# Redesigning a Two-Helix Minibinder Against a Sortase

The target is a sortase from Pseudomonadota; the sequence shown may be one domain of it. The binder is a 66-residue minibinder.

Target sequence: MQIRDATLADVPAITRIYTESVRNGVASYELTPPGEAEMTRRFSTICGNGYPYLVAEADGKVMGYAYASAFRTRPAYRWSVEDSIYLDPEARGRGYGKALLHALIAGCETLGFRQMIAVIGGAHPASIAVHQKAGFVHSGMISGSGHKHGSWLDTVFMQRQLGEGKATDPDPEIYPGTLFMG

Starting binder sequence: MSPFTIEELDEIRSALRPLSRRLFAQASRNPGSPEARRAYRAARRLLKQASRLLLEQVDEEARRRQ

Folding the sequences together gives this model.
Amino acid sequence: MQIRDATLADVPAITRIYTESVRNGVASYELTPPGEAEMTRRFSTICGNGYPYLVAEADGKVMGYAYASAFRTRPAYRWSVEDSIYLDPEARGRGYGKALLHALIAGCETLGFRQMIAVIGGAHPASIAVHQKAGFVHSGMISGSGHKHGSWLDTVFMQRQLGEGKATDPDPEIYPGTLFMG
Amino acid sequence: MSPFTIEELDEIRSALRPLSRRLFAQASRNPGSPEARRAYRAARRLLKQASRLLLEQVDEEARRRQ
Repeated sequence: MQIRDATLADVPAITRIYTESVRNGVASYELTPPGEAEMTRRFSTICGNGYPYLVAEADGKVMGYAYASAFRTRPAYRWSVEDSIYLDPEARGRGYGKALLHALIAGCETLGFRQMIAVIGGAHPASIAVHQKAGFVHSGMISGSGHKHGSWLDTVFMQRQLGEGKATDPDPEIYPGTLFMG
Repeated sequence: MSPFTIEELDEIRSALRPLSRRLFAQASRNPGSPEARRAYRAARRLLKQASRLLLEQVDEEARRRQ
């Protein structure tokens, strides 16, 4: 198992994995899977704004991916990121989610982000467990915030400090992304 | 029209991502260094520009296929 930066060549596999998640799961509240052109736009925007975007690879196959993105777009949020993790069904329950999340945490700490937030659709127990083991704590639940597959879904929020967290002020001249530097 | 292909832009972007991480670490270790801040900010701007040019090329190709 190797965790590495995603490249454009990974977008077909990323799209395939996300399509399955949109169609069959609740981790995403999207209802219609986006195509490769749209996924290329999303990938390029995330990378261009300085956020990590990672794949887990085994034997030349992409088994899953993870990325960080802005938690919210108002400038005061700029040191807070949201994590997103998606696995090929064949990779589930085999440590790929843990490996991706650990690498994403480390990458975001190295870049100087201060909080990571997980937004867990459908209160999915496996996602909650993976995040708990990575040091996330429960921060809240928004009941009935999504509707998919004929059911109302509760959305769980979990969070983890990155680096120095709120113990020190960030340096606004050394912001790790480009989203708010324009 | 960008003088670069989508593949060239992706290769440049892929190189700029680890460079940006290294330059961020350097600027963080040297908070009083204008040179370190300048280098880091330049790398971030280049990363955003490579992504913008790549997206422009992707959109242009999509228009040609319609």

All structures and binding outcomes below come from computation; none has been measured in an experiment.

The binder meets the target through two helices. On helix 1, the side chain of Asp10 hydrogen-bonds to the backbone of the target's Leu8, Arg13 lies against Phe43 and Ser44, and Arg17 forms a salt bridge with Asp5 while also reaching the backbone of Ala6 and Tyr53. Arg21 pairs with Asp5 too, and Phe24 sits among Thr110, Leu111, Ile174 and Pro176. On helix 2, Tyr40, Arg41, Arg44 and Lys48 hydrogen-bond to the backbone of the target's 173–178 loop. Further along, Ser51 and Leu55 face the region around Ser44, and Asp59 forms a salt bridge with the target's Arg41.

Each round applies one or more swaps to the best design so far, called the template.

## 1. R41K, L54Y and L55V

The predicted effect of R41K, L54Y and L55V on binding to the target is sharply downward, so the template stands. In the template, the binder's Arg41 forms a salt bridge with the target's Glu173 and Leu55 rests on Arg41 and Ser44, while Leu54 makes only slight contact. The variant has no reliably placed interface, so its new contacts cannot be read. The bulk of Tyr54 may be hard to fit, but the swaps are not separated.

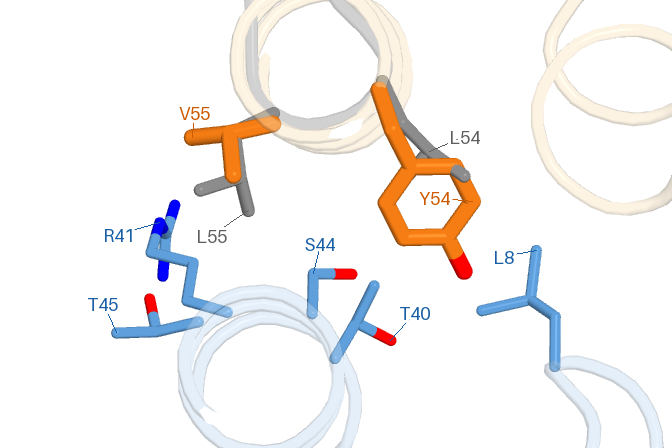
Close-up of L54Y and L55V, with the variant laid onto the earlier design's pose, near the target's Leu8, Thr40, Arg41, Ser44 and Thr45; old side chains are gray, new ones orange and target residues blue. These views use one predicted model apiece and draw its polar contacts as dashes; the text goes by what most predictions agree on, which may be fewer bonds.

## 2. S51F

One would expect the S51F variant, compared with the template, to bind the target much more weakly; the swap is not kept. Ser51, on helix 2, uses its side chain to hydrogen-bond to the backbone of the target's Ser44 and Gly48. Phe51 cannot make those bonds and is much larger, so crowding is a plausible reason that the model finds no dependable placement for the binder.

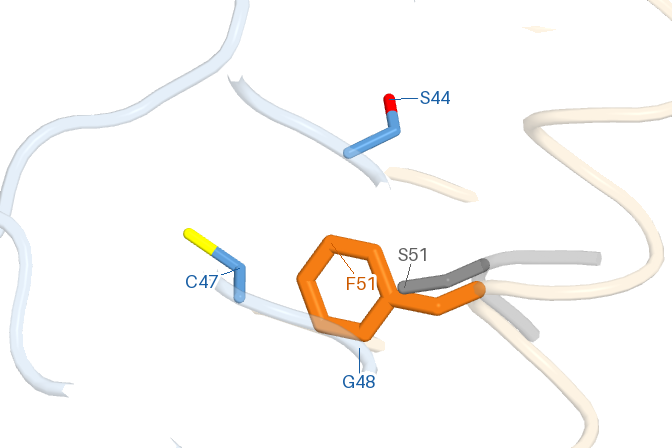
Close-up of S51F beside the target's Ser44, Cys47 and Gly48.

## 3. R17Y, A27V and L55Y

R17Y, A27V and L55Y together are predicted to make the binder bind the target far worse, and the template is unchanged. Arg17 supplies the salt bridge to Asp5, Ala27 touches Ile174, and Leu55 touches Arg41 and Ser44. The variant's position is too uncertain to show what replaces these contacts. Tyrosine lacks the positive charge that suits Asp5, which may contribute, though three swaps are in play.

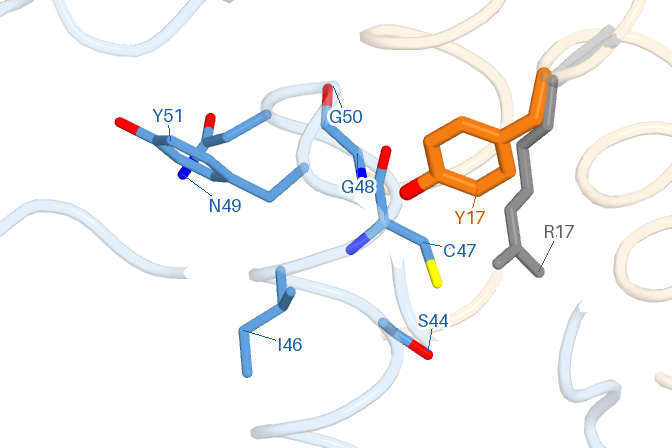
Close-up of R17Y, with the variant laid onto the earlier design's pose, near target residues Ser44 to Tyr51.

## 4. L54H

With L54H in place, the binder is predicted to underperform the template by a wide margin, so Leu54 stays. This helix 2 residue only grazes the target's Leu8, Thr40 and Ser44, yet changing it alone leaves the model without a trustworthy interface. Histidine is more polar than leucine and may suit this partly greasy spot poorly, but such light contacts do not really explain so large a drop.

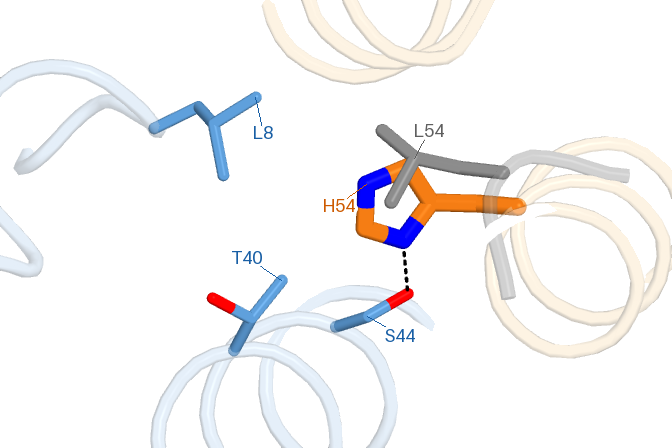
Close-up of L54H beside the target's Leu8, Thr40 and Ser44.

## 5. R21M, K48R and S51L

With R21M, K48R and S51L, the binder appears, in the model, to bind the target much less tightly; none is carried forward. Arg21 forms a salt bridge with Asp5 and covers Leu111, Lys48 hydrogen-bonds to the backbone of Thr178, and Ser51 bonds to that of Ser44 and Gly48. No new contacts can be trusted. Leu51, like the phenylalanine tried earlier, is larger than serine and cannot form its side-chain hydrogen bonds, a possible but unisolated cause.

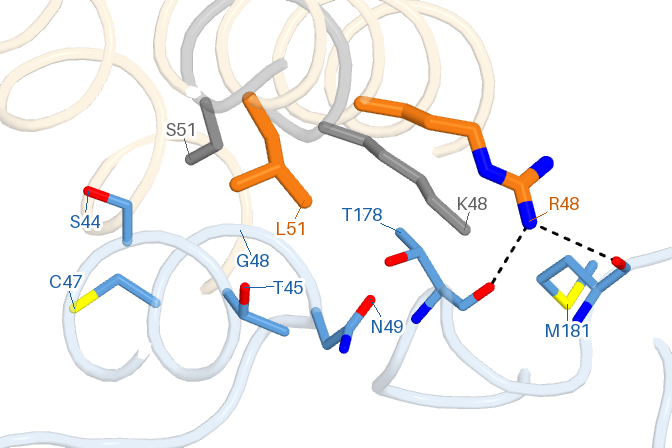
Close-up of K48R and S51L near the target's Ser44, Thr45, Cys47, Gly48, Asn49, Thr178 and Met181.

## 6. R17W and K48M

The predicted effect of R17W and K48M on binding to the target is downward, and the template is retained. Trp17 lies against Asp5, Tyr51, Pro52 and Leu111, but the salt bridge to Asp5 and the hydrogen bonds to the backbone of Ala6 and Tyr53 are gone. Met48 contacts Gly50 and Pro176 in place of lysine's bond to the Thr178 backbone. The likely reason is that added surface contact does not repay the lost polar ones, although the two swaps cannot be told apart.

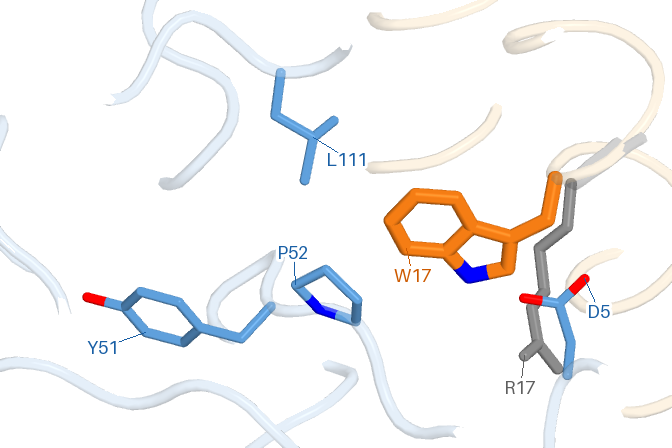
Close-up of R17W, with the old binder laid onto the new pose, near the target's Asp5, Tyr51, Pro52 and Leu111.

## 7. L47V and V58T

One would expect the variant with L47V and V58T, compared with the template, to bind the target much more weakly; both swaps are dropped. On helix 2, Leu47 lightly meets Cys47, Gly48 and Gly50, and Val58 lightly meets Thr40. The variant yields no dependable interface. Both swaps are small and the original contacts slight, so the contacts do not explain the size of the loss.

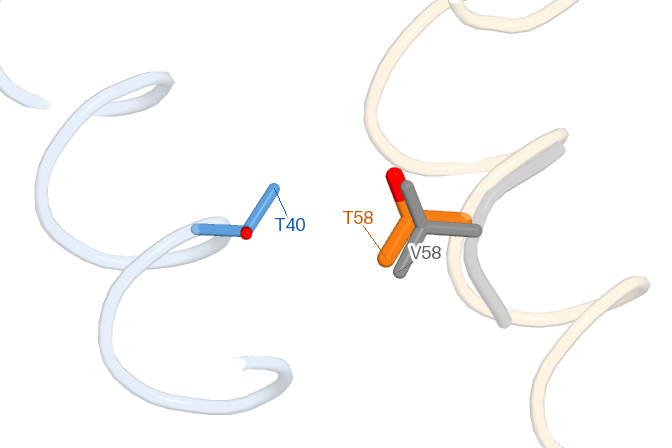
Close-up of V58T, with the variant laid onto the earlier design's pose, near the target's Thr40.

## 8. R41Q, R44E and L55V

R41Q, R44E and L55V are predicted to make the binder bind the target far worse, leaving the template as it was. Arg41 pairs with Glu173, while the side chain of Arg44 hydrogen-bonds to the backbone of Tyr175 and Gly177 and lies against Thr178 and Met181. The variant cannot be placed reliably. The swaps remove two positive charges and add a negative one near Glu173, a plausible but unseparated cause.

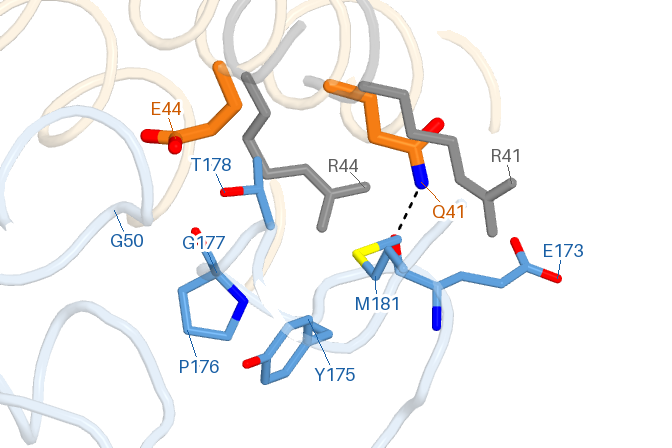
Close-up of R41Q and R44E near the target's Gly50, Glu173 and the loop from Tyr175 to Met181.

## 9. R17L

With R17L in place, the binder is predicted to underperform the template, so Arg17 remains. Here the position is tested alone. Leu17 just brushes Asp5, losing the salt bridge and the hydrogen bonds to the backbone of Ala6 and Tyr53. Nearby, Arg13 leaves Ser44 for Cys47, and Lys48 loses its bond to Thr178. An uncharged leucine probably cannot replace arginine's pairing with an acid.

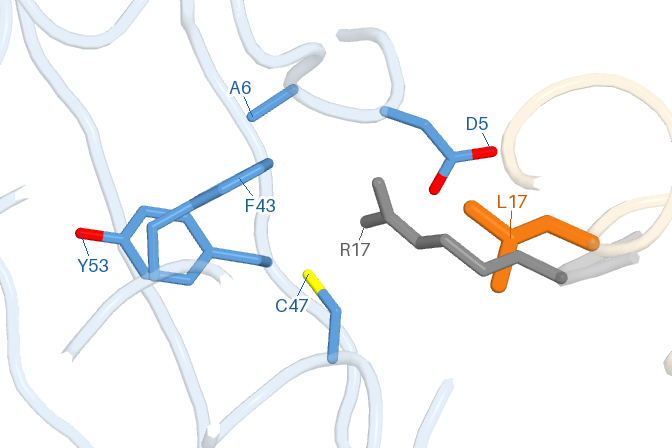
Close-up of R17L near the target's Asp5, Ala6, Phe43, Cys47 and Tyr53.

## 10. R13M

With R13M, the binder appears, in the model, to bind the target more tightly, and the swap enters the template. Arg13 on helix 1 touches Phe43 and hydrogen-bonds to Ser44; Met13 gives these up and settles against Cys47. Lys48 now bonds to Asn49 rather than the Thr178 backbone, and Ser51 to the side chain of Ser44 rather than the Gly48 backbone. Methionine's greasy, uncharged chain probably suits Cys47 better.

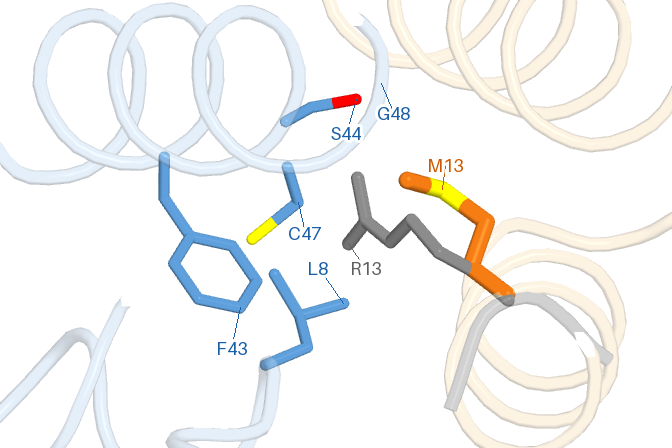
Close-up of R13M near the target's Leu8, Phe43, Ser44, Cys47 and Gly48.

## 11. I6L, D10I and Y40Q

The predicted effect of I6L, D10I and Y40Q on binding to the target is sharply downward; the template keeps all three original residues. The binder takes up a different pose. Leu6 and Ile10 gain greasy contacts, Ile10 with Leu8, Phe43 and Cys47, but Asp10's hydrogen bond to the Leu8 backbone is lost. Gln40 merely grazes Glu173, whereas Tyr40 met Ile174 and Tyr175. Lost anchoring at both ends may outweigh the gains, though no single swap can be blamed.

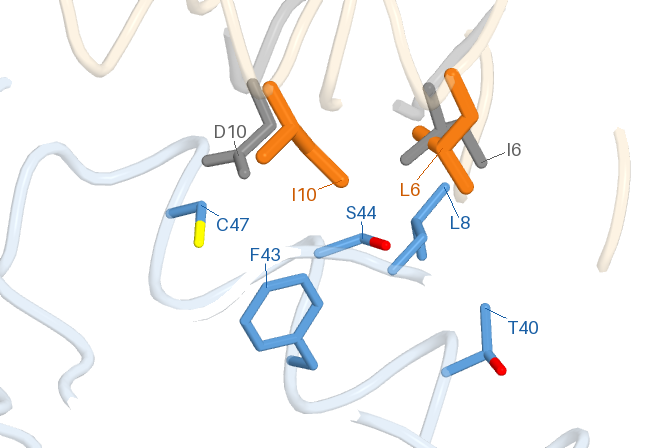
Close-up of I6L and D10I, with the old binder laid onto the new pose, near the target's Leu8, Thr40, Phe43, Ser44 and Cys47.

## 12. A27E and D59W

One would expect the variant with A27E and D59W, compared with the template, to bind the target much more weakly, so neither is adopted. Glu27 makes fuller contact with Ile174 than alanine does, but it sets a charge against a greasy residue. Trp59 only skims the target's Arg41, where Asp59 forms a salt bridge. Losing that opposite-charge pair is a reasonable explanation, shared with the untested effect of Glu27 alone.

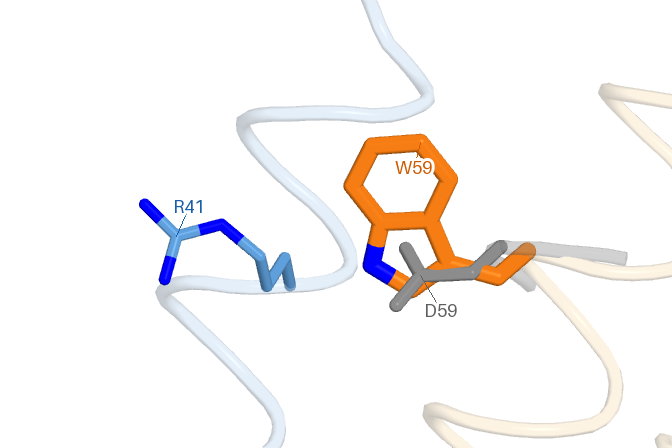
Close-up of D59W near the target's Arg41.

## 13. R17N and R41K

R17N and R41K are predicted to make the binder bind the target worse, and the template is unaltered. Asn17 loses the salt bridge to Asp5 and the backbone hydrogen bonds, keeping a faint touch on Cys47. Lys41 gains a salt bridge with Glu173, which the template's Arg41 only grazes. That gain evidently does not make up the deficit, which probably stems from the uncharged residue at 17, as with leucine there.

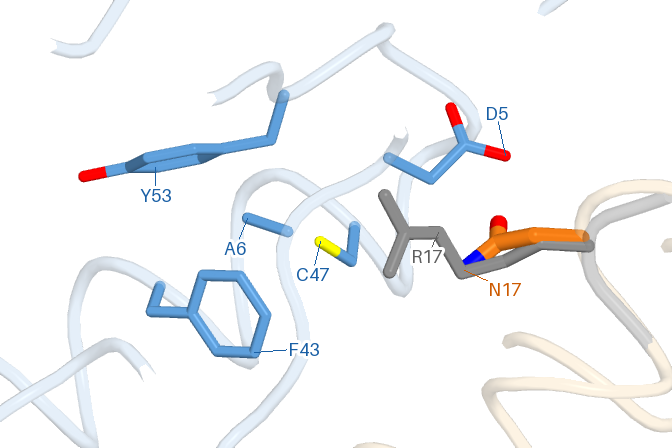
Close-up of R17N near the target's Asp5, Ala6, Phe43, Cys47 and Tyr53.

## 14. F24V, L54M and L55V

With F24V, L54M and L55V in place, the binder is predicted to outbind the template, and all three are carried forward. Val24 keeps Leu111 and meets Pro176, giving up Thr110, Gly112 and Ile174. Met54 reaches Ser44 more fully, and Val55 stays on the target's Arg41. Ile6 now rests on Leu8, and Val58 on Ala37 and Thr40, while Tyr40 and Ser51 lose hydrogen bonds. The smaller side chains may allow a closer fit, but credit belongs to the group.

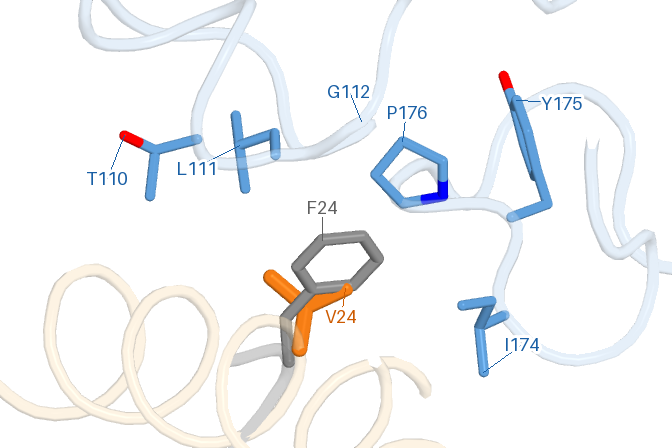
Close-up of F24V near the target's Thr110, Leu111, Gly112, Ile174, Tyr175 and Pro176.

## 15. Y40L and S51G

With Y40L and S51G, the binder appears, in the model, to bind the target more tightly, and both join the template. Leu40 still covers Ile174 but drops the hydrogen bond to the Tyr175 backbone and the contact with Tyr175 itself. Gly51 touches Ser44 and Gly48 as lightly as serine did. Leucine is a natural partner for Ile174, yet the contacts show no clear gain that would explain the result.

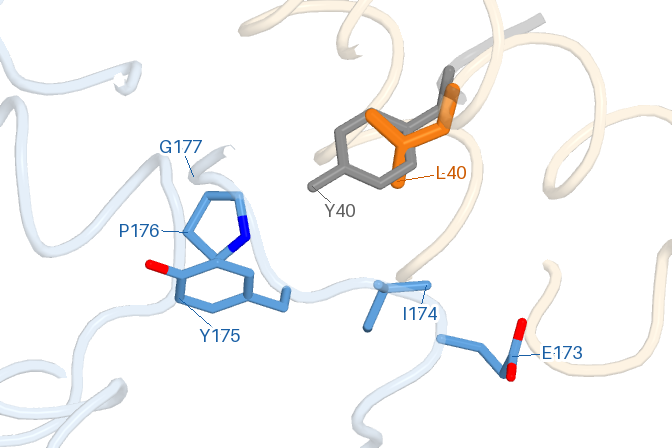
Close-up of Y40L near the target's Glu173, Ile174, Tyr175, Pro176 and Gly177.

## 16. R17Q, L47Y and V55T

The predicted effect of R17Q, L47Y and V55T on binding to the target is sharply downward, and the template stays put. Arg17 holds Asp5 and the backbone of Ala6 and Tyr53, Leu47 sits on Gly48, and Val55 on Arg41. The variant has no reliable interface to compare. Glutamine is polar but uncharged, so losing the pairing with Asp5 may again matter, alongside the bulkier Tyr47.

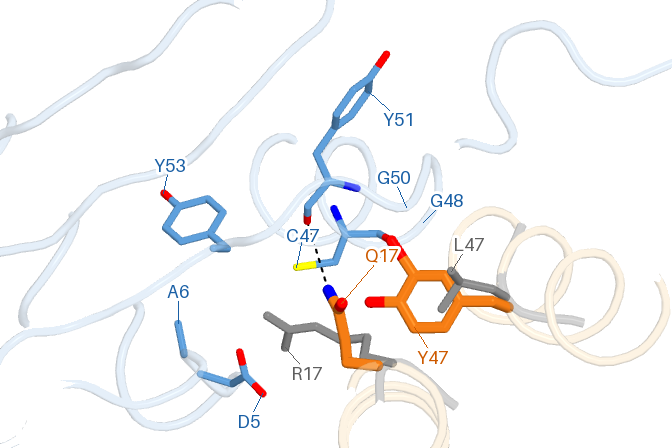
Close-up of R17Q and L47Y near the target's Asp5, Ala6, Cys47, Gly48, Gly50, Tyr51 and Tyr53.

## 17. A27V and L53E

One would expect the variant with A27V and L53E, compared with the template, to bind the target about as tightly; the template is not replaced. Val27 covers Ile174 much as alanine does, and residue 53 has no steady contact with the target before or after. Val24 loses its touch on Pro176. Similar greasy contact at 27 plausibly accounts for the small effect.

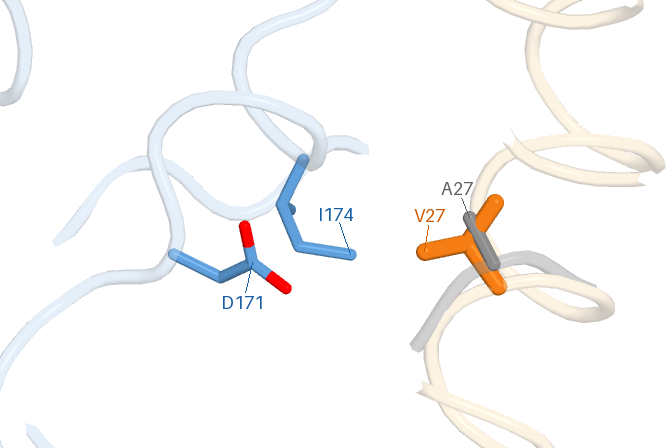
Close-up of A27V near the target's Asp171 and Ile174.

## 18. A36L, D59T and A62E

A36L, D59T and A62E are predicted to make the binder bind the target about the same, and the template remains. Leu36 finds no steady contact. Thr59 exchanges the salt bridge with the target's Arg41 for a hydrogen bond, while Glu62 forms a new salt bridge with that arginine and touches Ala37. Moving the negative charge from 59 to 62 may roughly balance out, even as Arg17 loses its salt bridge to Asp5.

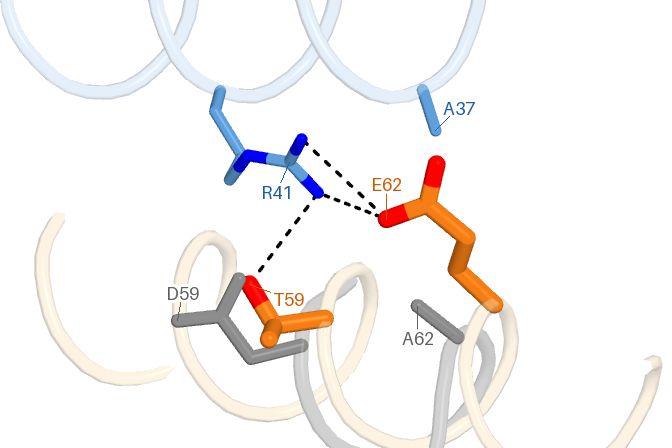
Close-up of D59T and A62E near the target's Ala37 and Arg41.

## The resulting design

The overall best is the design from round 15, carrying R13M, F24V, Y40L, S51G, L54M and L55V. It is predicted to bind far better than the starting design, with a confidently modelled interface.

Final binder sequence: MSPFTIEELDEIMSALRPLSRRLVAQASRNPGSPEARRALRAARRLLKQAGRLMVEQVDEEARRRQ

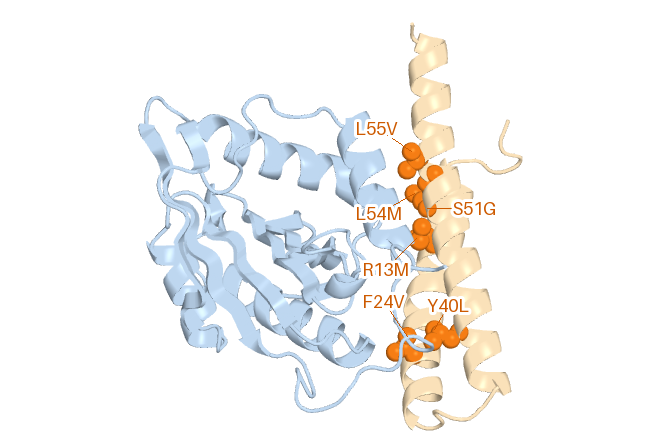
The whole final complex, with the target in pale blue, the binder in pale orange and the side chains that differ from the start shown as orange spheres.

## What this target wants from a binder

The predictions favor a long, positively charged residue at 17, facing Asp5 and the backbone of Ala6 and Tyr53. Leucine alone is predicted to weaken binding, and tyrosine, tryptophan, asparagine and glutamine all appear in weaker combinations. The Asp5 salt bridge is not the whole story, since round 18 loses it at little predicted cost.

Position 13 favors methionine against Cys47, the clearest single gain. Leu40 and Ala27 suit the greasy surface of Ile174, where valine at 27 is also tolerated in one pairing. Val24, Met54 and Val55 work as a set around Leu111, Ser44 and the target's Arg41. Val55 also appears in two failed combinations, so its value depends on its companions. Histidine at 54 is best avoided.

Position 51 calls for something small: glycine sits in the best design, phenylalanine alone is strongly disfavored, and leucine fails in company. Near the target's Arg41, a negative charge at 59, or perhaps at 62 with threonine at 59, looks useful, while tryptophan at 59 belongs to a failed pair.

Asp10, Arg21, Arg44 and Lys48 are sensible to keep for their polar contacts with Leu8, Asp5 and the 175–178 loop, but their replacements were tried only in groups, so the evidence for each is weaker. Overall, the predictions favor matching charge at the edges, modest greasy side chains between them, and no added bulk where the helices run close to the target.